# Pairing a minibinder with a strand edge on a DUF3870 protein

An exposed β-strand poses a chemical problem. Its backbone offers hydrogen bonds, but water already satisfies them, so a binder must replace those bonds while fitting the side chains on either flank. On our target, a DUF3870 domain-containing protein from Eubacteriales, those flanks mix aromatic, aliphatic and positively charged groups.

The target sequence: MKTYSEDTVYFISYAKLPMEISAANMHKVVGVGLVINRNTGVIEDSSCTLITEEARSFLKQLIVGHNLHEEGIEPLIEKIKCRFHGLSQKAICVALKGTYDRYVIWKNEMTTK

The starting minibinder, 63 residues long: MRIYIVEVTADSFSEADRLSFLIAELLADLVSDDGAPIETEIRYDGGRYTVTNVAVDDDDDDN

A model of the two together, with the target as the first chain:
Amino acid sequence: MKTYSEDTVYFISYAKLPMEISAANMHKVVGVGLVINRNTGVIEDSSCTLITEEARSFLKQLIVGHNLHEEGIEPLIEKIKCRFHGLSQKAICVALKGTYDRYVIWKNEMTTK
Amino acid sequence: MRIYIVEVTADSFSEADRLSFLIAELLADLVSDDGAPIETEIRYDGGRYTVTNVAVDDDDDDN
């Protein structure tokens, strides 16, 4: 069982898949979850709801280790656009952006009081 | 433009995580655009979880 430090927080968001993909995957959405160290900004782990292990593992390899505080989300999105060429690419990027946006909102709420 | 909001509670993170996915699947049928975002928030407060999913249908057929 994998454990995460007390410094980590988890966020997930979803995006609608194209109909062609959703029928084949038996899912209508893709979710991209991030385990984020709130002190350093490093993504320590990720999850996605794609069916194939190879796709999940490949995306994790691109995502884990990225520093959200230092670089934001856009360099990571560019990396995915350059290296992940499945029909789900757009939905993955939207879900990832949504997850990042939820983290930023949450973090700003923690620091504004 | 239509905004769909679903909020539910759960007693464990595992249940909250599963519910967030199921609700996202439901909301996907209500929005028309491929790649439409379905925002998700899972909060823990007072021994229970609150799951909020939000989808916006900004269909260009605004008739």

All structures and effects described here come from computation, with no experimental measurement behind them.

The binder presents its first helix, its second strand and the loop between them, with the strand running alongside the target's Tyr14 and Lys16. Each variant makes two replacements in the incumbent, the best binder so far.

## The helix, loop and strand at the target's edge

What happens if we change glutamate 25 to tyrosine and alanine 36 to glutamine? The variant scores below the starting design. Glu25 originally rests against the target's His27, Lys28 and Val29, while Ala36 pairs its backbone with that of the target's Lys16. The variant cannot be placed reliably, so its new contacts are unknown.

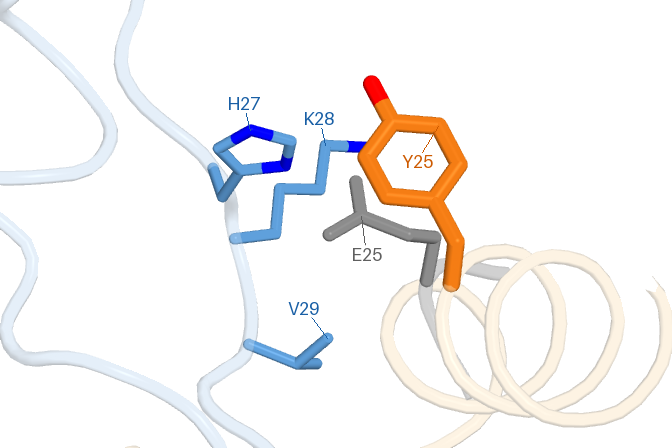
Glutamate 25 to tyrosine, with the old side chain gray, the new one orange and target residues His27, Lys28 and Val29 blue. The close-ups each come from a single predicted structure, whose polar contacts are dashed; only those that persist from model to model count as bonds in the text.

How does the loop take aspartate 33 to phenylalanine and aspartate 34 to glutamate? The predicted effect is negative. Asp33 only grazes the target's Lys16, but Asp34 contacts its Pro18 and Lys90. Larger side chains may unsettle this loop, although no dependable model of the complex emerges to show it.

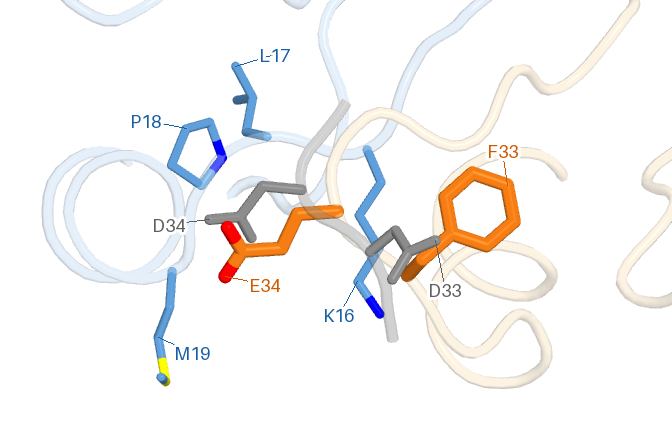
Aspartate 33 to phenylalanine and aspartate 34 to glutamate, beside target Lys16 and Pro18.

On the strand, what about glutamate 39 to tyrosine with threonine 40 to glutamate? This pair is predicted to weaken binding. Thr40 lies against the target's Ile12 and Tyr14, whereas Glu39 makes little contact. The new arrangement is uncertain, but putting a carboxylate on that largely nonpolar patch is a plausible cost.

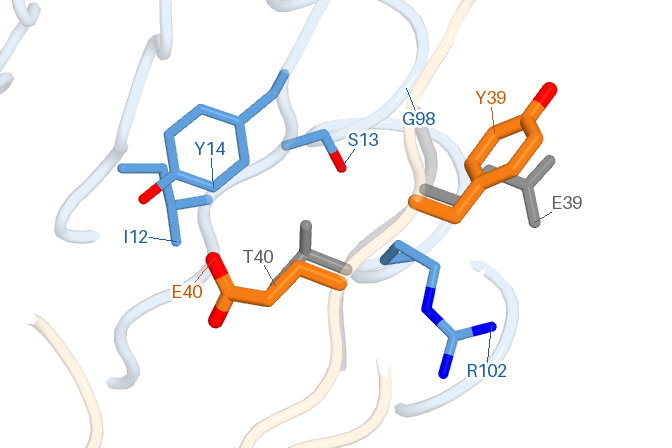
Glutamate 39 to tyrosine and threonine 40 to glutamate, near target Ile12, Tyr14 and Arg102.

Does changing aspartate 17 to asparagine and serine 32 to tyrosine matter? The combination is predicted to be neutral, and the starting design stays. Before and after, position 17 merely skims the target's Tyr10, Ile12 and Tyr14, and position 32 hardly reaches its Lys16.

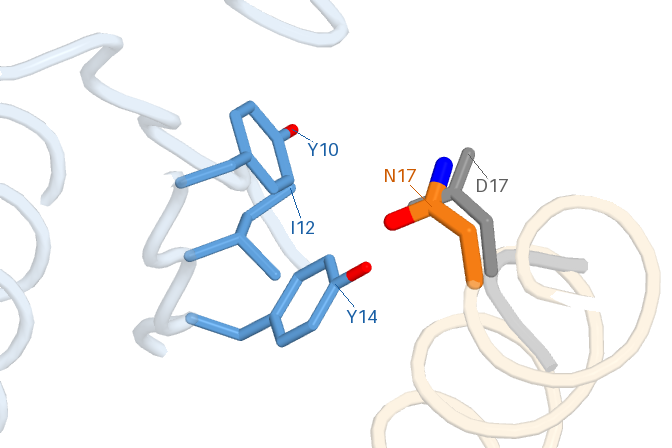
Aspartate 17 to asparagine, facing target Tyr10, Ile12 and Tyr14.

What follows from alanine 24 to tyrosine and isoleucine 38 to leucine? The variant scores far below the incumbent. Both original residues sit against the target's Tyr14, and Ala24 also meets its Val29. No convincing bound structure results, perhaps because a ring cannot fit where a methyl group does.

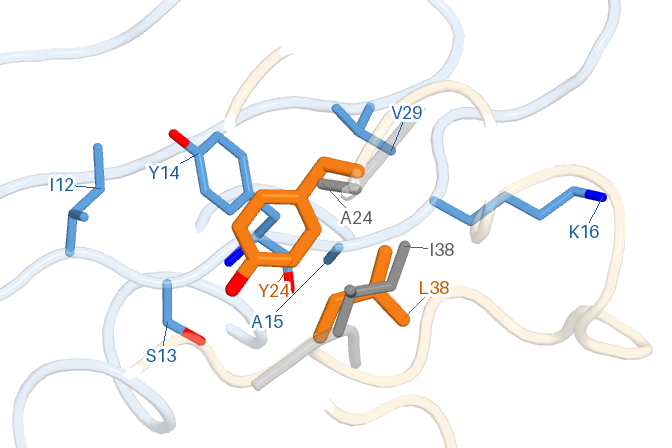
Alanine 24 to tyrosine and isoleucine 38 to leucine, overlaid on the earlier pose beside target Tyr14 and Val29.

How do phenylalanine 13 to glutamine and glutamate 41 to proline fare? They are predicted to be deleterious. Phe13 leans on the target's Tyr10, and Glu41 forms a salt bridge with its Arg102. Both ring and charge disappear, and proline generally suits strands poorly, but the variant's placement is too uncertain to separate these causes.

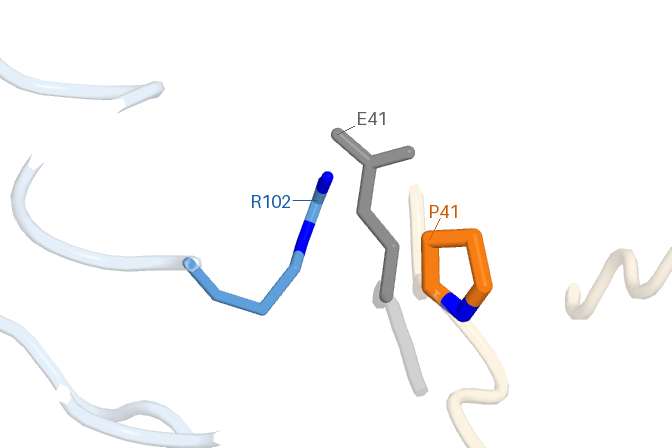
Glutamate 41 to proline, opposite target Arg102.

And alanine 24 to tyrosine together with glutamate 25 to asparagine? The predicted effect is strongly negative. Both original residues touch the target's Val29, and the variant has no well-defined position on the target. Two large losses now share Tyr24, which suggests crowding there, although neither tests it alone.

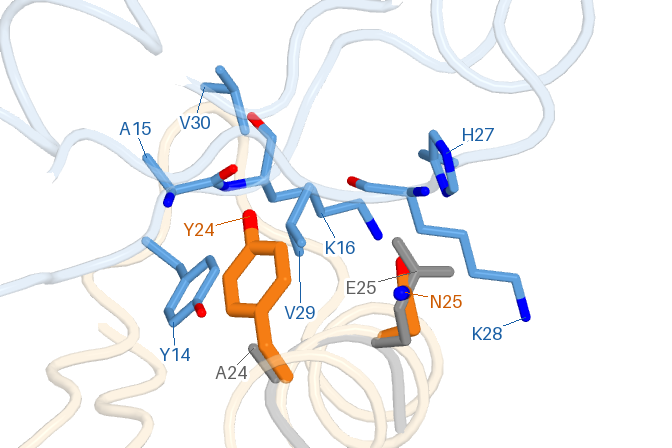
Alanine 24 to tyrosine and glutamate 25 to asparagine, overlaid on the earlier pose near target Tyr14, Lys28 and Val29.

## Around the target's Pro18 and its basic residues

What comes of changing glycine 35 to tyrosine and glutamate 41 to aspartate? This variant scores above the starting design and becomes the incumbent. Tyr35 keeps glycine's backbone hydrogen bond to the target's Lys16 and adds packing against its Pro18, Lys90 and Ala91. That added surface probably outweighs the losses: the shorter Asp41 scarcely reaches the target's Arg102, and Glu25 lets go of target residues His27 and Val29.

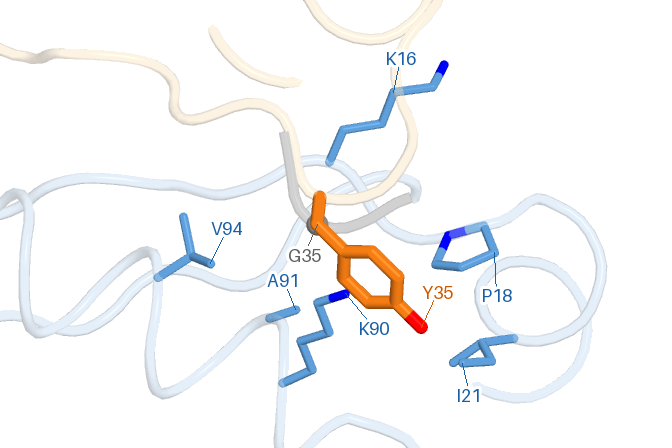
Glycine 35 to tyrosine, among target Lys16, Pro18, Lys90 and Ala91.

Next door, what do serine 32 to methionine and aspartate 34 to leucine do? They are predicted to weaken binding. Met32 finds no lasting contact, and position 34 moves from the target's Pro18 to its Lys16. Packing shifts elsewhere too, and Tyr35 loses its backbone bond to the target's Lys16, hinting that the altered loop disturbs strand pairing.

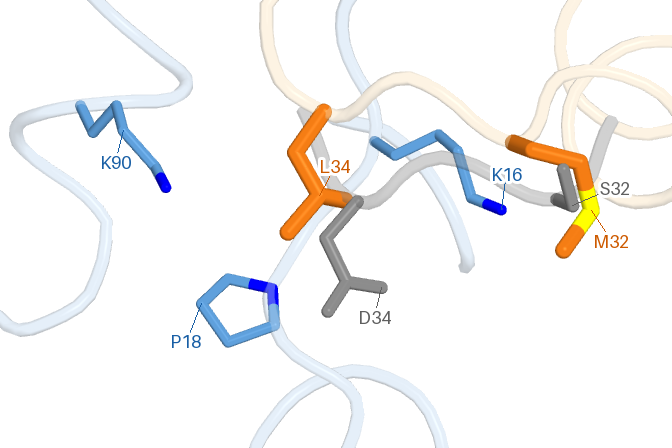
Serine 32 to methionine and aspartate 34 to leucine, near target Lys16, Pro18 and Lys90.

What if two charges go, through aspartate 29 to leucine and glutamate 39 to glutamine? The variant scores about level with the incumbent and is set aside. The incumbent's salt bridges from these positions to the target's Lys28 and Arg102 vanish. However, Leu29 still lies against that lysine and Glu25 recovers its earlier contacts, which may compensate.

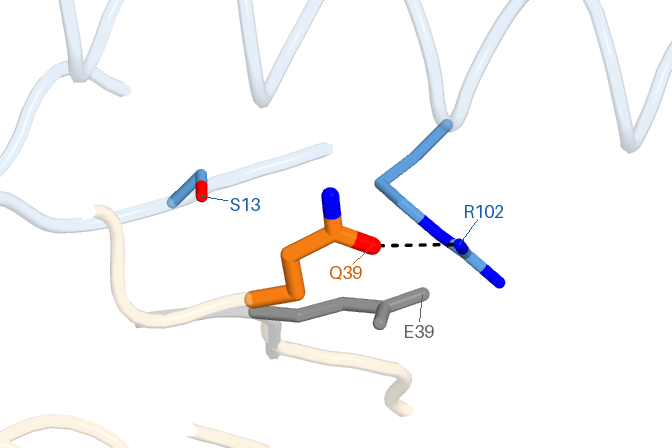
Glutamate 39 to glutamine, beside target Ser13 and Arg102.

## The two flanks of the paired strands

How does the helix respond to phenylalanine 21 to glutamate and glutamate 25 to leucine? The predicted effect is negative. Phe21 spans the target's Tyr14, His27, Val29 and Thr49, of which Glu21 retains only Tyr14. Leu25 does nestle against the target's Lys28 and Val29, so the missing ring seems the likelier cause.

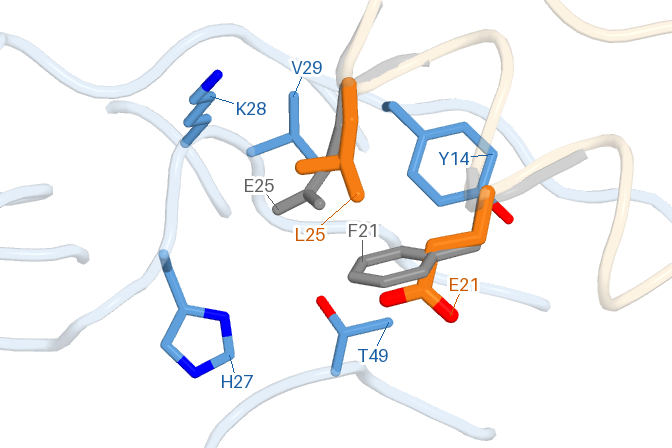
Phenylalanine 21 to glutamate and glutamate 25 to leucine, with target Tyr14, His27, Lys28 and Val29.

What about proline 37 to leucine with threonine 40 to valine? The pair is predicted to be beneficial, and both replacements carry forward. Leu37 keeps proline's contact with the target's Val94 and extends to its Gly98. Val40 covers the same target residues as threonine, Ile12 and Tyr14, with a methyl in place of a hydroxyl. Either the added reach or the better nonpolar match could be responsible.

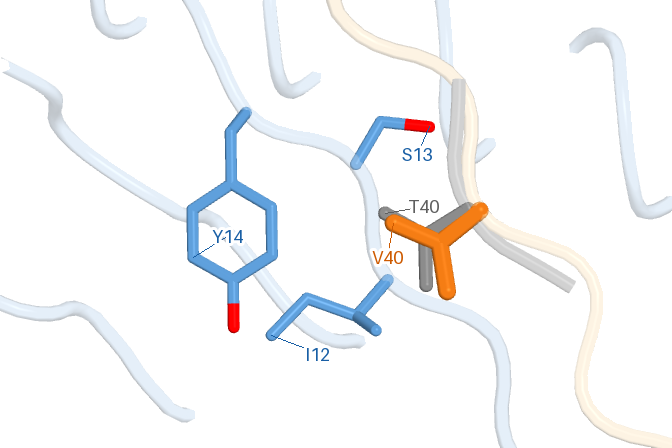
Threonine 40 to valine, against target Ile12, Ser13 and Tyr14.

Where do alanine 28 to tyrosine and glutamate 39 to leucine leave the design? It scores far below the incumbent. Tyr28 preserves alanine's contacts with the target's Lys16 and adds its Ser22 and Lys28, while position 39 remains peripheral. The binder's Asp29 stops packing against the target's Lys28, but the contacts do not explain so large a drop.

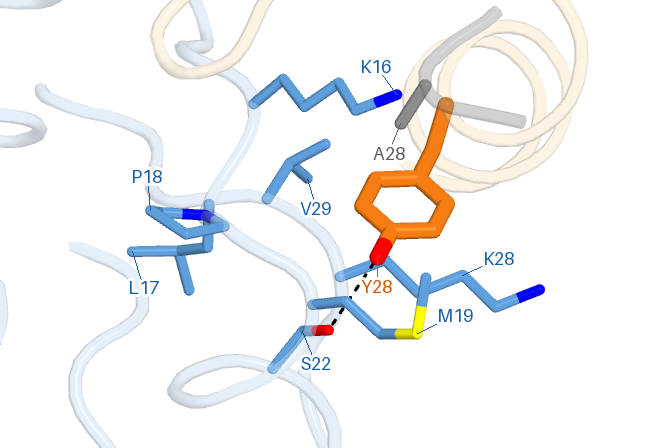
Alanine 28 to tyrosine, near target Lys16, Ser22 and Lys28.

What is the effect of aspartate 17 to leucine and glutamate 25 to glutamine? Together they are predicted to strengthen binding, giving a new incumbent. Leu17 settles onto the target's Tyr10 and Ile12, where aspartate makes little contact. Gln25 preserves glutamate's hydrogen bond to the backbone of the target's Lys28. The new hydrophobic packing is the visible difference, though either replacement may contribute.

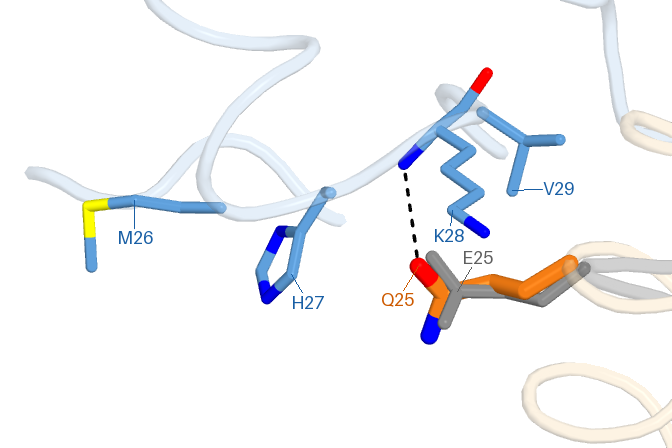
Glutamate 25 to glutamine, alongside target His27, Lys28 and Val29.

## The binder's aromatic side chains

How do glutamine 25 to methionine and tyrosine 35 to glutamine compare? This variant scores below the incumbent. Met25 trades the hydrogen bond to the target's Lys28 for packing, and Phe21 loses touch with the target's His27. Gln35 keeps tyrosine's partners and even bonds to the backbone of the target's Ala91. The cost may lie in the lost bond or in exchanging a broad ring for a flexible amide.

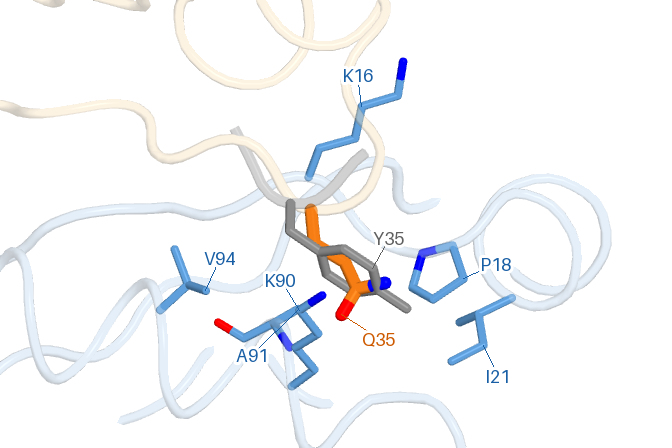
Tyrosine 35 to glutamine, among target Pro18, Lys90 and Ala91.

What happens with phenylalanine 13 to leucine and phenylalanine 21 to leucine? The change is predicted to be deleterious. Position 13 no longer holds the target's Tyr10, and Leu21 reaches the target's Tyr14 but misses its His27, Val29 and Thr49. Hydrophobicity alone apparently cannot replace the reach of these rings.

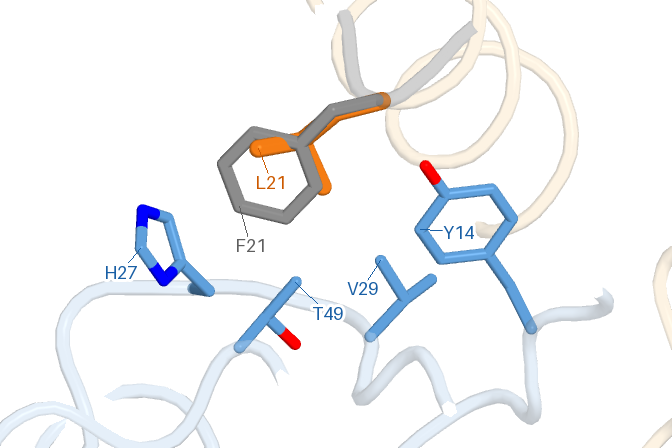
Phenylalanine 21 to leucine, facing target Tyr14, His27, Val29 and Thr49.

And phenylalanine 21 to tyrosine with alanine 36 to leucine? The predicted effect is neutral, so the incumbent stands. Tyr21 still covers the target's Tyr14, Val29 and Thr49, and meets its His27 through a hydrogen bond instead of packing. Leu36 makes just the backbone bond that alanine does. Gln25 gains contacts nearby, with no net advantage.

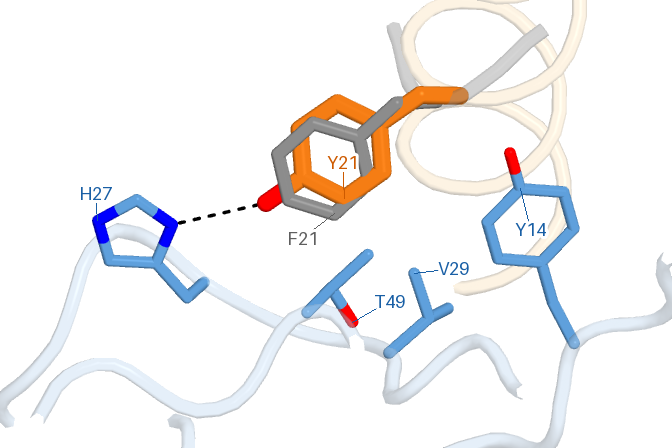
Phenylalanine 21 to tyrosine, facing target Tyr14, His27, Val29 and Thr49.

What results from phenylalanine 21 to leucine with alanine 24 to isoleucine? This pair is predicted to weaken binding greatly. Ile24 retains alanine's partners, the target's Tyr14 and Val29, but Leu21 only brushes that tyrosine. Along the helix, Phe13 and Leu17 lose the target's Tyr10, and Ser20 loses its hydrogen bond to the target's Tyr14. The bulkier residue at 24 may be levering the helix away.

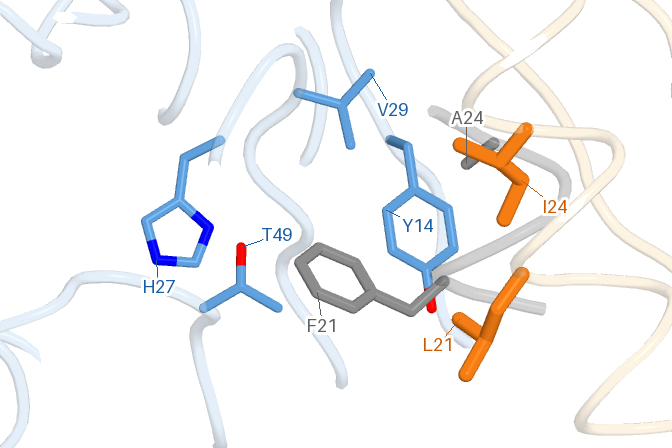
Phenylalanine 21 to leucine and alanine 24 to isoleucine, with target Tyr14, His27, Val29 and Thr49.

## The whole interface

The best design scores far above the start. It combines glycine 35 to tyrosine, glutamate 41 to aspartate, proline 37 to leucine, threonine 40 to valine, aspartate 17 to leucine and glutamate 25 to glutamine.

Its sequence: MRIYIVEVTADSFSEALRLSFLIAQLLADLVSDDYALIEVDIRYDGGRYTVTNVAVDDDDDDN

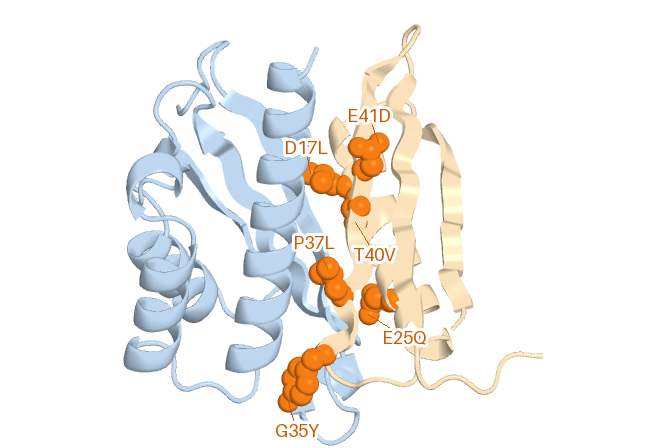
The final complex, with the target pale blue, the binder pale orange and side chains that differ from the start as orange spheres.

In this confidently modelled interface, binder residues Tyr35, Ala36 and Ile38 pair with the target's backbone at Lys16 and Tyr14. The predictions favor nonpolar packing around that pairing: a ring at binder position 35 for the target's Pro18, Lys90 and Ala91, leucine at 37 for its Val94 and Gly98, and valine at 40 for its Ile12 and Tyr14. Because the replacements come in pairs, each individual preference is an inference.

On the binder's helix, the predictions favor phenylalanine at 13 and leucine at 17 over the target's Tyr10, phenylalanine or tyrosine at 21, small alanines at 24 and 28, and a side chain such as glutamine at 25 that can hydrogen bond to the target's backbone. The binder's Asp29 forms a salt bridge with the target's Lys28, as Glu39 and Asp41 do with the target's Arg102 in the final model, although the charges at 29 and 39 appear dispensable.

The predictions disfavor bulk at binder positions 24 and 28, loss of the ring at 21, a charge at 40, and loop changes that disturb the neighboring backbone hydrogen bonds.